The most distinctive residue of the site was a lysine set between two methionines, the motif at which proteins of this family typically carry biotin. The target was a bacterial biotin/lipoyl attachment protein, and the binder an antibody Fv with heavy (HC) and light (LC) chains. All structures and all gains, losses and neutral outcomes were computed rather than measured.

Target sequence: MATTEVTSEVIGSVWKVEKAAGDALAEGDLIMILESMKMEIPVEAPVAGTLSELKVAPEDSVEEDQVLCLIES

Starting design: VH: EVKLQESGAELVKPGASVKLSCKASGYTFTDYFMDWVKQRPGQGLEWIGNIDPSDGDTNYNEKFKNKATLTVDTSSSTAYMQLSSLTSDDSAVYYCARDGGGDDYPGSLTLLFWGQGTSVTVSS VL: DIVMTQSQKFMSTSVGDRVSITCKASQNVEMIVSWYQQKPGKSPKPLIYWASNRITGVPDRFTGSRSGTDFTLTISNVQSEDLADYFCEQGKNFRMTFGAGTKLELK

Co-folded model of the target and the binder:
Amino acid sequence: MATTEVTSEVIGSVWKVEKAAGDALAEGDLIMILESMKMEIPVEAPVAGTLSELKVAPEDSVEEDQVLCLIES
Amino acid sequence: EVKLQESGAELVKPGASVKLSCKASGYTFTDYFMDWVKQRPGQGLEWIGNIDPSDGDTNYNEKFKNKATLTVDTSSSTAYMQLSSLTSDDSAVYYCARDGGGDDYPGSLTLLFWGQGTSVTVSS
Amino acid sequence: DIVMTQSQKFMSTSVGDRVSITCKASQNVEMIVSWYQQKPGKSPKPLIYWASNRITGVPDRFTGSRSGTDFTLTISNVQSEDLADYFCEQGKNFRMTFGAGTKLELK
């Protein structure tokens, strides 16, 4: 069992969340969309697993390297 | 309807400069980046750079940073690209294109709406 | 710079065939890849964004897919109006680069 932290690469905000805790993920699946400097940035699953925790919700501000969610694999 | 209307064809001499225009309509000009793309005859596409019309901030492809200057005039919803020190290698069609985004097209970093292109011919 | 390689410069096909056009990124670009169609004398037209999402109005026979850094545009049941140049493009880190293009021709 491994826990993977999915982090933000940008300063911005959460625009949409496309997955829920408990969802199965394949590598490359879209988890959520961030907004930074008028750009919509996809956040994808780096590994397959189960989305165990969402740490952010729509409209939340995010900082670079902030943990957005956890994947159990 | 989003529309990007580019200026007319240019025939210019080596060493000159030219300023191309791209008038935008059908959306809020300051909400989206405007990109410029070069295409030489029968060849592929090269990204030149982009500009945020709200503050004039620019990002350039390193290859074009000493060739192209991107500006905007928000009062006329018009983007400009000046090409300097023209050589025959600058002969191409130049497109303006608006980046994606918004509710209908969440694919930012995709060029969703393109102008018709401006042909620049550099000849002696 | 991130290089997008389209190894096939030309592809010959027939109406009704299935064709796959490939594009390989020189490093991880996540899903941030688009596909464009360009006919002679016309501006490029976007087909696919974020690797696999069709732009509104693009026929279902156009499908984008990804495996790691390998991206594929598949055209099923090719029609004569699909004969064009096809370009991939990546936008990772707010910098765009294009593949050199693949020309789809009739046999």
């Amino acid at each position: 069992m491994a826990t993977t932290e999915v982090t933000s690469e940008v300063i911005g905000s959460v625009w949409k969340v496309e997955k829920a805790a408990g969802d199965a993920l394949a590598e490359g699946d879209l988890i959520m969309i961030l907004e930074s400097m008028k750009m919509e940035i996809p956040v994808e699953a780096p590994v397959a697993g189960t989305l165990s925790e969402l740490k952010v919700a729509p409209e939340d501000s995010v900082e670079e390297d902030q943990v957005l969610c956890l994947i159990e694999s | 309807e989003v529309k990007l209307q580019e200026s007319g064809a240019e025939l210019v001499k080596p060493g000159a400069s030219v300023k191309l225009s791209c008038k935008a309509s059908g959306y809020t000009f300051t909400d989206y980046f405007m990109d410029w793309v070069k295409q030489r005859p029968g060849q592929g596409l090269e990204w030149i750079g982009n500009i945020d019309p709200s503050d004039g901030d620019t990002n350039y492809n390193e290859k074009f940073k000493n060739k192209a200057t991107l500006t905007v005039d928000t009062s006329s919803s018009t983007a400009y690209m000046q090409l300097s020190s023209l050589t025959s290698d600058d002969s191409a069609v130049y497109y303006c294109a608006r980046d994606g985004g918004g509710d209908d097209y969440p694919g930012s970093l995709t060029l969703l709406f393109w102008g018709q292109g401006t042909s620049v011919t550099v000849s002696s | 710079d991130i290089v997008m390689t389209q190894s096939q410069k030309f592809m010959s096909t027939s109406v009704g065939d299935r064709v796959s056009i490939t594009c390989k990124a020189s490093q991880n670009v996540e899903m941030i890849v688009s596909w464009y169609q360009q006919k002679p004398g016309k501006s490029p037209k976007p087909l696919i964004y974020w690797a696999s999402n069709r732009i509104t109005g693009v026929p279902d026979r156009f499908t984008g897919s990804r495996s790691g850094t390998d991206f594929t545009l598949t055209i099923s049941n090719v029609q004569s109006e699909d004969l064009a140049d096809y370009f991939c493009e990546q936008g990772k880190n707010f910098r765009m680069t294009f593949g050199a293009g693949t020309k789809l021709e009739l046999k």

Numbering was sequential along each chain, and residues without an HC or LC label belong to the target. Initially, the HC met the Met37–Lys38–Met39 turn, Trp15 and Glu40, while the LC covered a strand from Met39 to Glu44 and reached Glu9, Leu30 and Ile33. Each variant was built on, and compared with, the best design so far, termed the incumbent.

## HC D52E/D103V

HC Asp52, in CDR-H2, formed a salt bridge with Lys38, whereas HC Asp103, in CDR-H3, had no stable contact. The pair was predicted to bind worse than the incumbent. HC Glu52 only grazed Met37, and HC Val103 replaced HC Pro106 against Trp15. Either the lost bridge or this exchange may have been responsible.

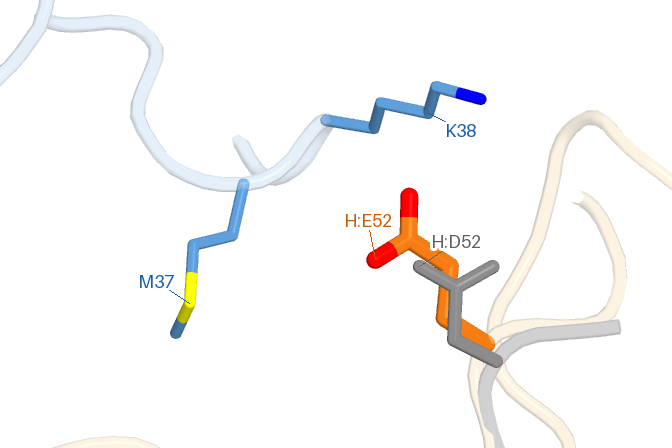
HC D52E near Met37 and Lys38, with the old side chain gray, the new one orange and target residues blue. Dashes in these pictures mark polar contacts in a single prediction; the description keeps to bonds found in a majority of the models.

## HC G102R/S108N and LC W50N/F94I

HC Gly102 and HC Ser108 hydrogen-bonded to Glu40. LC Trp50 lay against Ile33, Glu40 and Pro42, and LC Phe94 against Met39 and Ile41. The computed effect on binding was strongly unfavorable. No reliable pose emerged; removing two aromatic rings from largely nonpolar surfaces was a plausible but unisolated cause.

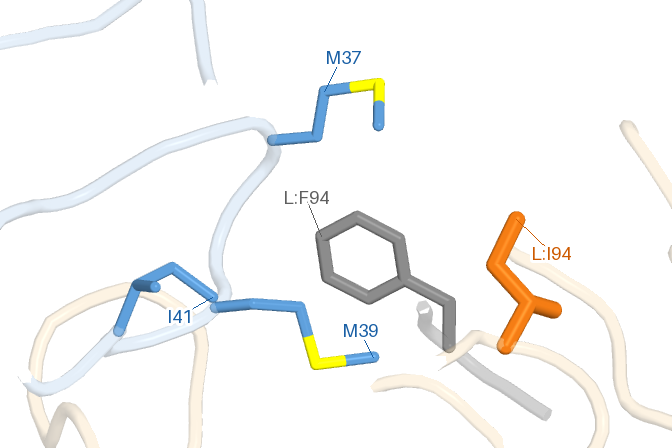
LC F94I, overlaid on the earlier pose, with Met37, Met39 and Ile41.

## HC S108D

HC Ser108 rested on Met39 and Glu40 and hydrogen-bonded to the latter's backbone. Predicted affinity after the substitution stood below the incumbent's. Aspartate kept these contacts but brought a negative charge close to Glu40, suggesting repulsion.

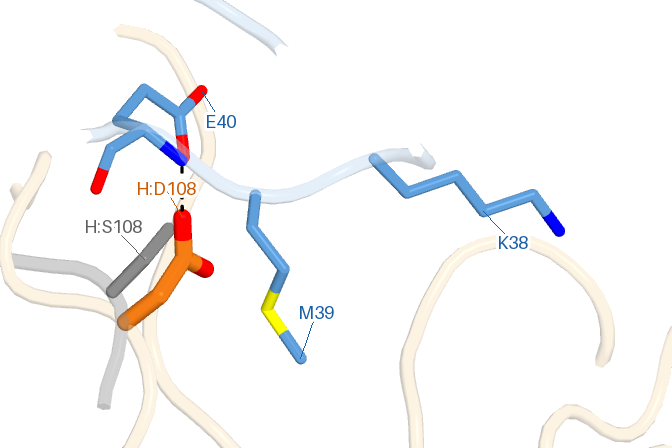
HC S108D beside Lys38, Met39 and Glu40.

## HC P106L/S108A and LC M31A/I55V

HC Pro106 touched Trp15, HC Ser108 touched Met39 and Glu40, and LC Met31, in CDR-L1, spanned Leu30, Pro42 and Glu44. LC Ile55 had no persistent contact. Against the incumbent, modelled binding was far worse. The complex could not be placed with confidence, leaving the cause unresolved.

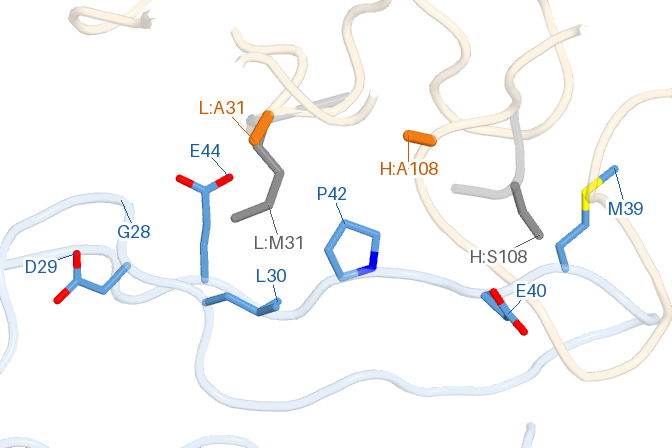
LC M31A and HC S108A, overlaid on the earlier pose, with Leu30, Met39, Glu40, Pro42 and Glu44.

## HC D99W

HC Asp99, in CDR-H3, lay against Met39. The predicted effect of tryptophan was favorable, and this variant became the incumbent. The partner remained Met39, whose nonpolar side chain probably suited a broad indole ring better than a carboxylate, which is costly to strip of water.

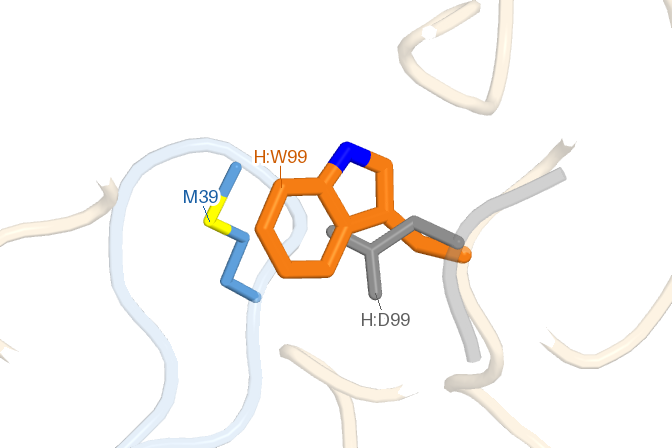
HC D99W against Met39.

## HC D31S/G100T/D103E/S108G

HC Asp31 brushed Lys38, HC Asp103 brushed Trp15, and HC Gly100 had no stable partner. HC Ser108 retained its packing and hydrogen bond. Computed affinity fell below that of the incumbent. HC Gly108 scarcely reached Glu40, and the other three residues gained nothing, but no single substitution could be blamed.

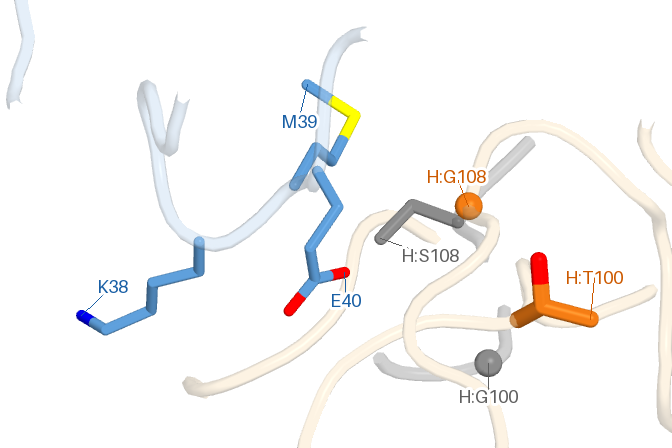
HC S108G and HC G100T near Lys38, Met39 and Glu40.

## HC Y105K/S108P

HC Tyr105 made only glancing contact with Ile33 and Glu40, while HC Ser108 engaged Met39 and Glu40. The pair was predicted to bind better and was carried forward.

HC Lys105 merely skimmed Lys38, and HC Pro108 skimmed Glu40. Elsewhere, Lys38 lost its bonds to HC Thr30, HC Asp52 and HC Ser54 and settled against HC Asp31 and HC Tyr32, while HC Pro106 gained Glu35. The benefit may therefore have come from a reshaped CDR-H3, although neither substitution was tested alone.

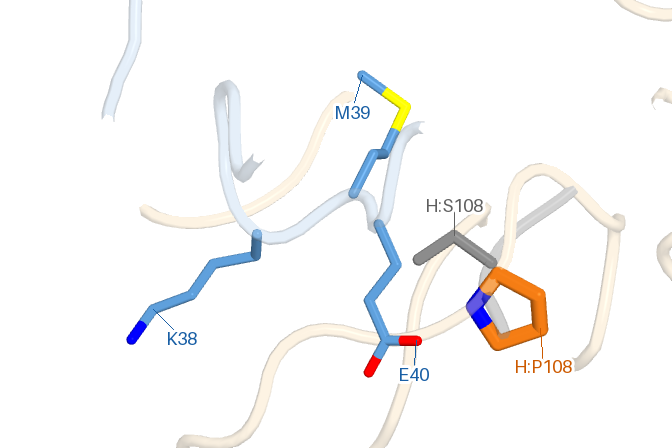
HC S108P beside Lys38, Met39 and Glu40.

## LC M31H/N93Y

LC Met31 covered Leu30, Pro42 and Glu44, and LC Asn93, in CDR-L3, lightly touched Glu9. The modelled effect on binding was strongly unfavorable. No dependable pose was found. A rigid, polar histidine may have fitted this surface poorly, though the tyrosine could also have contributed.

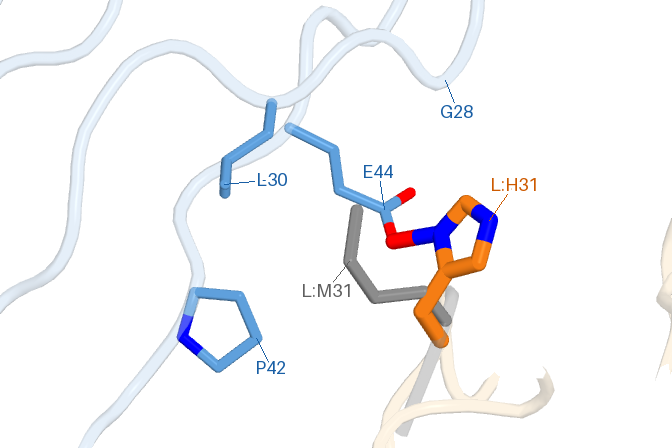
LC M31H, overlaid on the earlier pose, with Gly28, Leu30, Pro42 and Glu44.

## HC D52Y/G100P

HC Asp52 now only grazed Met37, as HC Gly100 did Lys38. Expected affinity stood about level with that of the incumbent, which was retained. HC Tyr52 packed against Met37, HC Pro100 met Met39, and HC Asp31 formed a salt bridge with Lys38. These added contacts did not explain the neutral result.

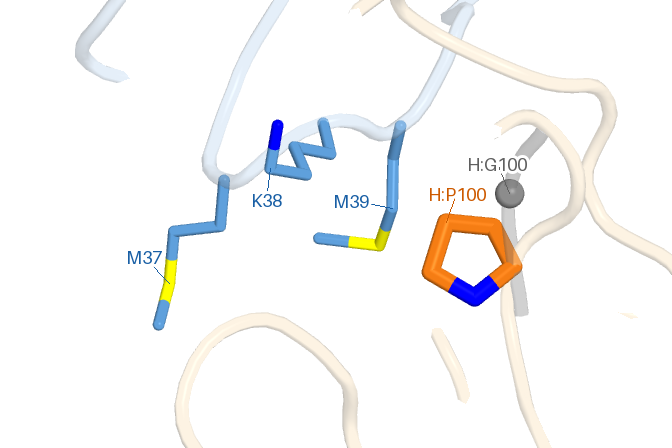
HC G100P near Met37, Lys38 and Met39.

## HC W99D and LC K92F

HC Trp99 rested on Met39, and LC Lys92 formed a salt bridge with Glu9. Relative to the incumbent, predicted binding was far worse. HC Asp99 still touched Met39, but LC Phe92 hardly reached Glu9, and Lys38 returned to HC Thr30 and HC Asp52. Reversing the earlier gain probably accounted for part of the loss, and the broken bridge may have added to it.

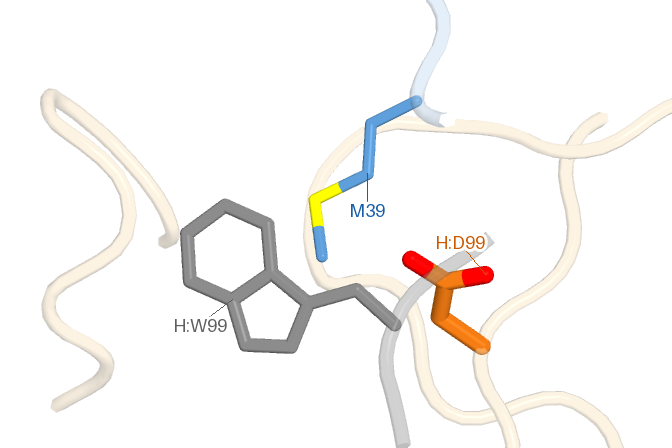
HC W99D against Met39.

## HC D31F/P106W

HC Asp31 lay against Lys38, and HC Pro106 contacted Trp15, Glu35, Lys38 and Glu40. The computed effect was strongly unfavorable. HC Phe31 made little contact with Lys38, and HC Trp106 exchanged Trp15 for Met39. Lys38 also lost HC Tyr32 and its backbone hydrogen bond with HC Gly107, suggesting that one or both bulky rings disturbed the fit around the turn.

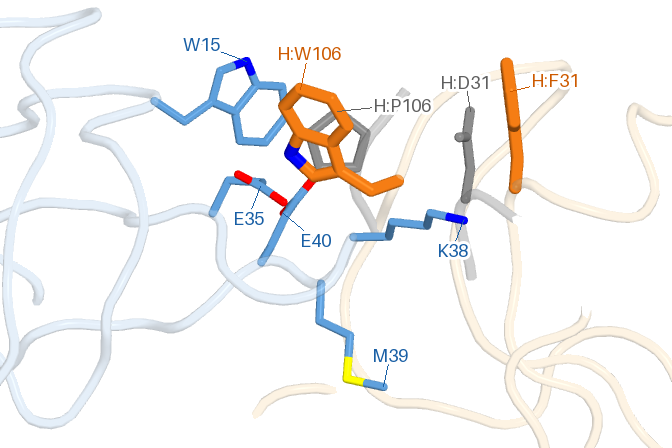
HC P106W and HC D31F with Trp15, Glu35, Lys38, Met39 and Glu40.

## HC G100W/G107Y/L109E and LC E30H

HC Gly100 brushed Lys38, HC Gly107 made backbone hydrogen bonds with Lys38 and Glu40, and HC Leu109 covered Met39 and Ile41. LC Glu30 sat near the like charges of Glu9 and Glu44. Predicted affinity stood far below the incumbent's.

LC His30 gained a hydrogen bond to Glu9, but HC Trp100 found no partner, HC Tyr107 lost the bond to Lys38, and HC Glu109 scarcely touched Met39. A charge facing nonpolar residues and a crowded loop probably outweighed any benefit.

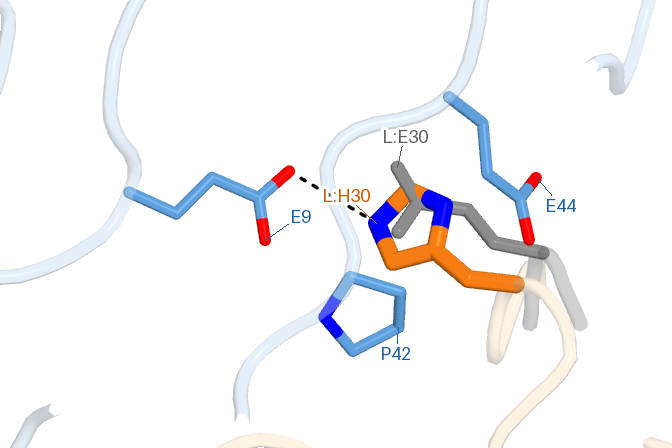
LC E30H with Glu9, Pro42 and Glu44.

## HC P106L

HC Pro106 sat among Trp15, Glu35, Lys38 and Glu40. Leucine was predicted to bind worse than the incumbent's proline. It kept only Trp15 and Glu40. Like tryptophan, it failed to reach all four partners, suggesting that the compact ring, or its restraint of the backbone, suited this position.

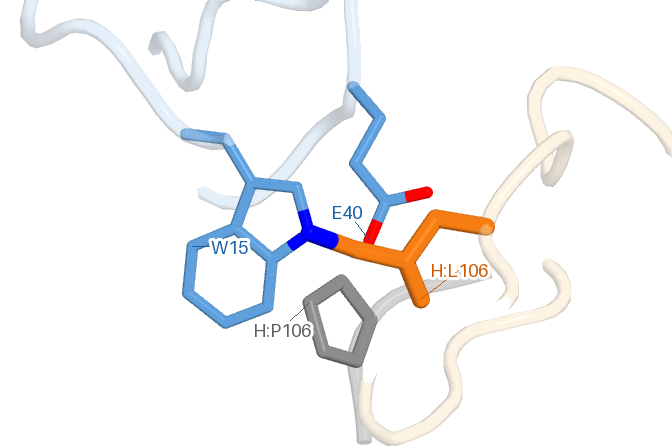
HC P106L with Trp15 and Glu40, the earlier binder overlaid on the new pose.

## LC M31A

LC Met31 extended across Leu30, Pro42 and Glu44. The predicted effect of shortening it was strongly unfavorable. This substitution alone left no trustworthy pose, and no other variant replacing this methionine had given one. Its long, flexible, nonpolar side chain probably anchored this end of the interface.

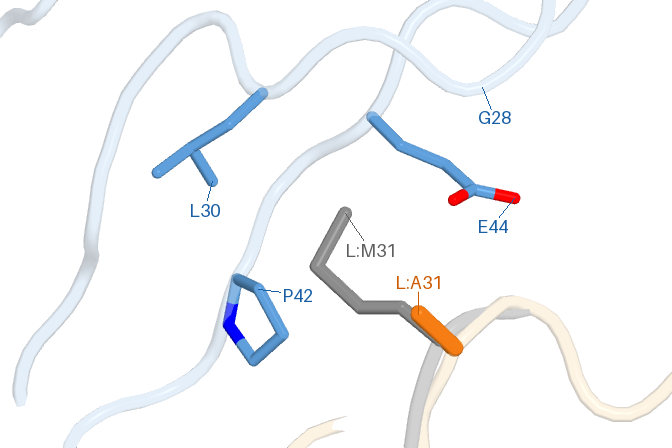
LC M31A, overlaid on the earlier pose, with Gly28, Leu30, Pro42 and Glu44.

## HC D52Y/L109V and LC I32L/G91S

HC Asp52 grazed Met37, HC Leu109 covered Met39 and Ile41, LC Ile32 touched Pro42, and LC Gly91 had no stable contact. Computed affinity rose above the incumbent's, and all four substitutions were kept.

HC Tyr52 packed against Met37, HC Val109 retained only Met39, LC Leu32 stayed on Pro42, and LC Ser91 found no partner. HC Asp31 gained a salt bridge with Lys38. That bridge and the tyrosine contact had also appeared in the neutral variant, so the contacts did not reveal the source of the gain.

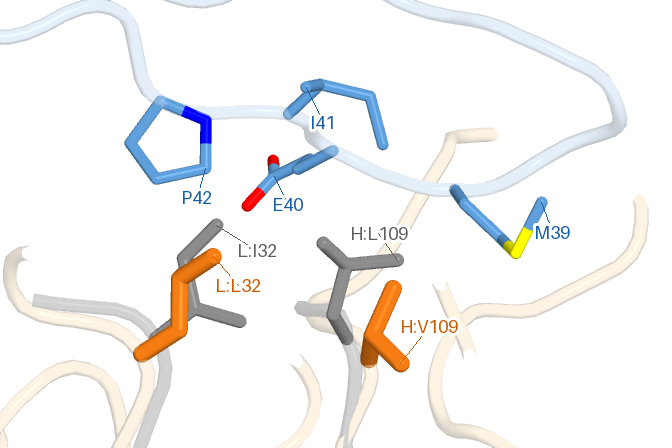
HC L109V and LC I32L along Met39, Glu40, Ile41 and Pro42.

## What the predictions favored

The best design overall carried HC D52Y/D99W/Y105K/S108P/L109V and LC I32L/G91S. It had a confidently modelled interface and was predicted to bind far better than the starting design.

Final design: VH: EVKLQESGAELVKPGASVKLSCKASGYTFTDYFMDWVKQRPGQGLEWIGNIYPSDGDTNYNEKFKNKATLTVDTSSSTAYMQLSSLTSDDSAVYYCARWGGGDDKPGPVTLLFWGQGTSVTVSS VL: DIVMTQSQKFMSTSVGDRVSITCKASQNVEMLVSWYQQKPGKSPKPLIYWASNRITGVPDRFTGSRSGTDFTLTISNVQSEDLADYFCEQSKNFRMTFGAGTKLELK

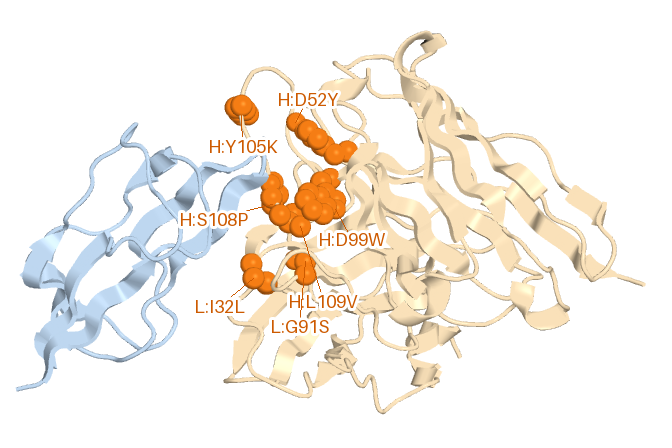
The final complex, with the target pale blue, the binder pale orange and side chains differing from the start as orange spheres.

Single substitutions gave the clearest evidence. The predictions favored a large aromatic at HC 99 against Met39, proline at HC 106 between Trp15 and the turn, and methionine at LC 31 across Leu30, Pro42 and Glu44.

With less direct support, they favored nonpolar contacts from HC Val109 and LC Phe94 to Met39, HC Phe33 and HC Tyr52 to Met37, and LC Leu32 and LC Trp50 to Pro42. Polar support came from HC Gly107, which bonded to the backbone of Lys38 and Glu40, and from salt bridges joining HC Asp31 to Lys38 and LC Arg66 to Glu44.

The predictions argued against shortening LC Met31, enlarging HC Pro106, and placing acidic side chains against Met39 or beside Glu40.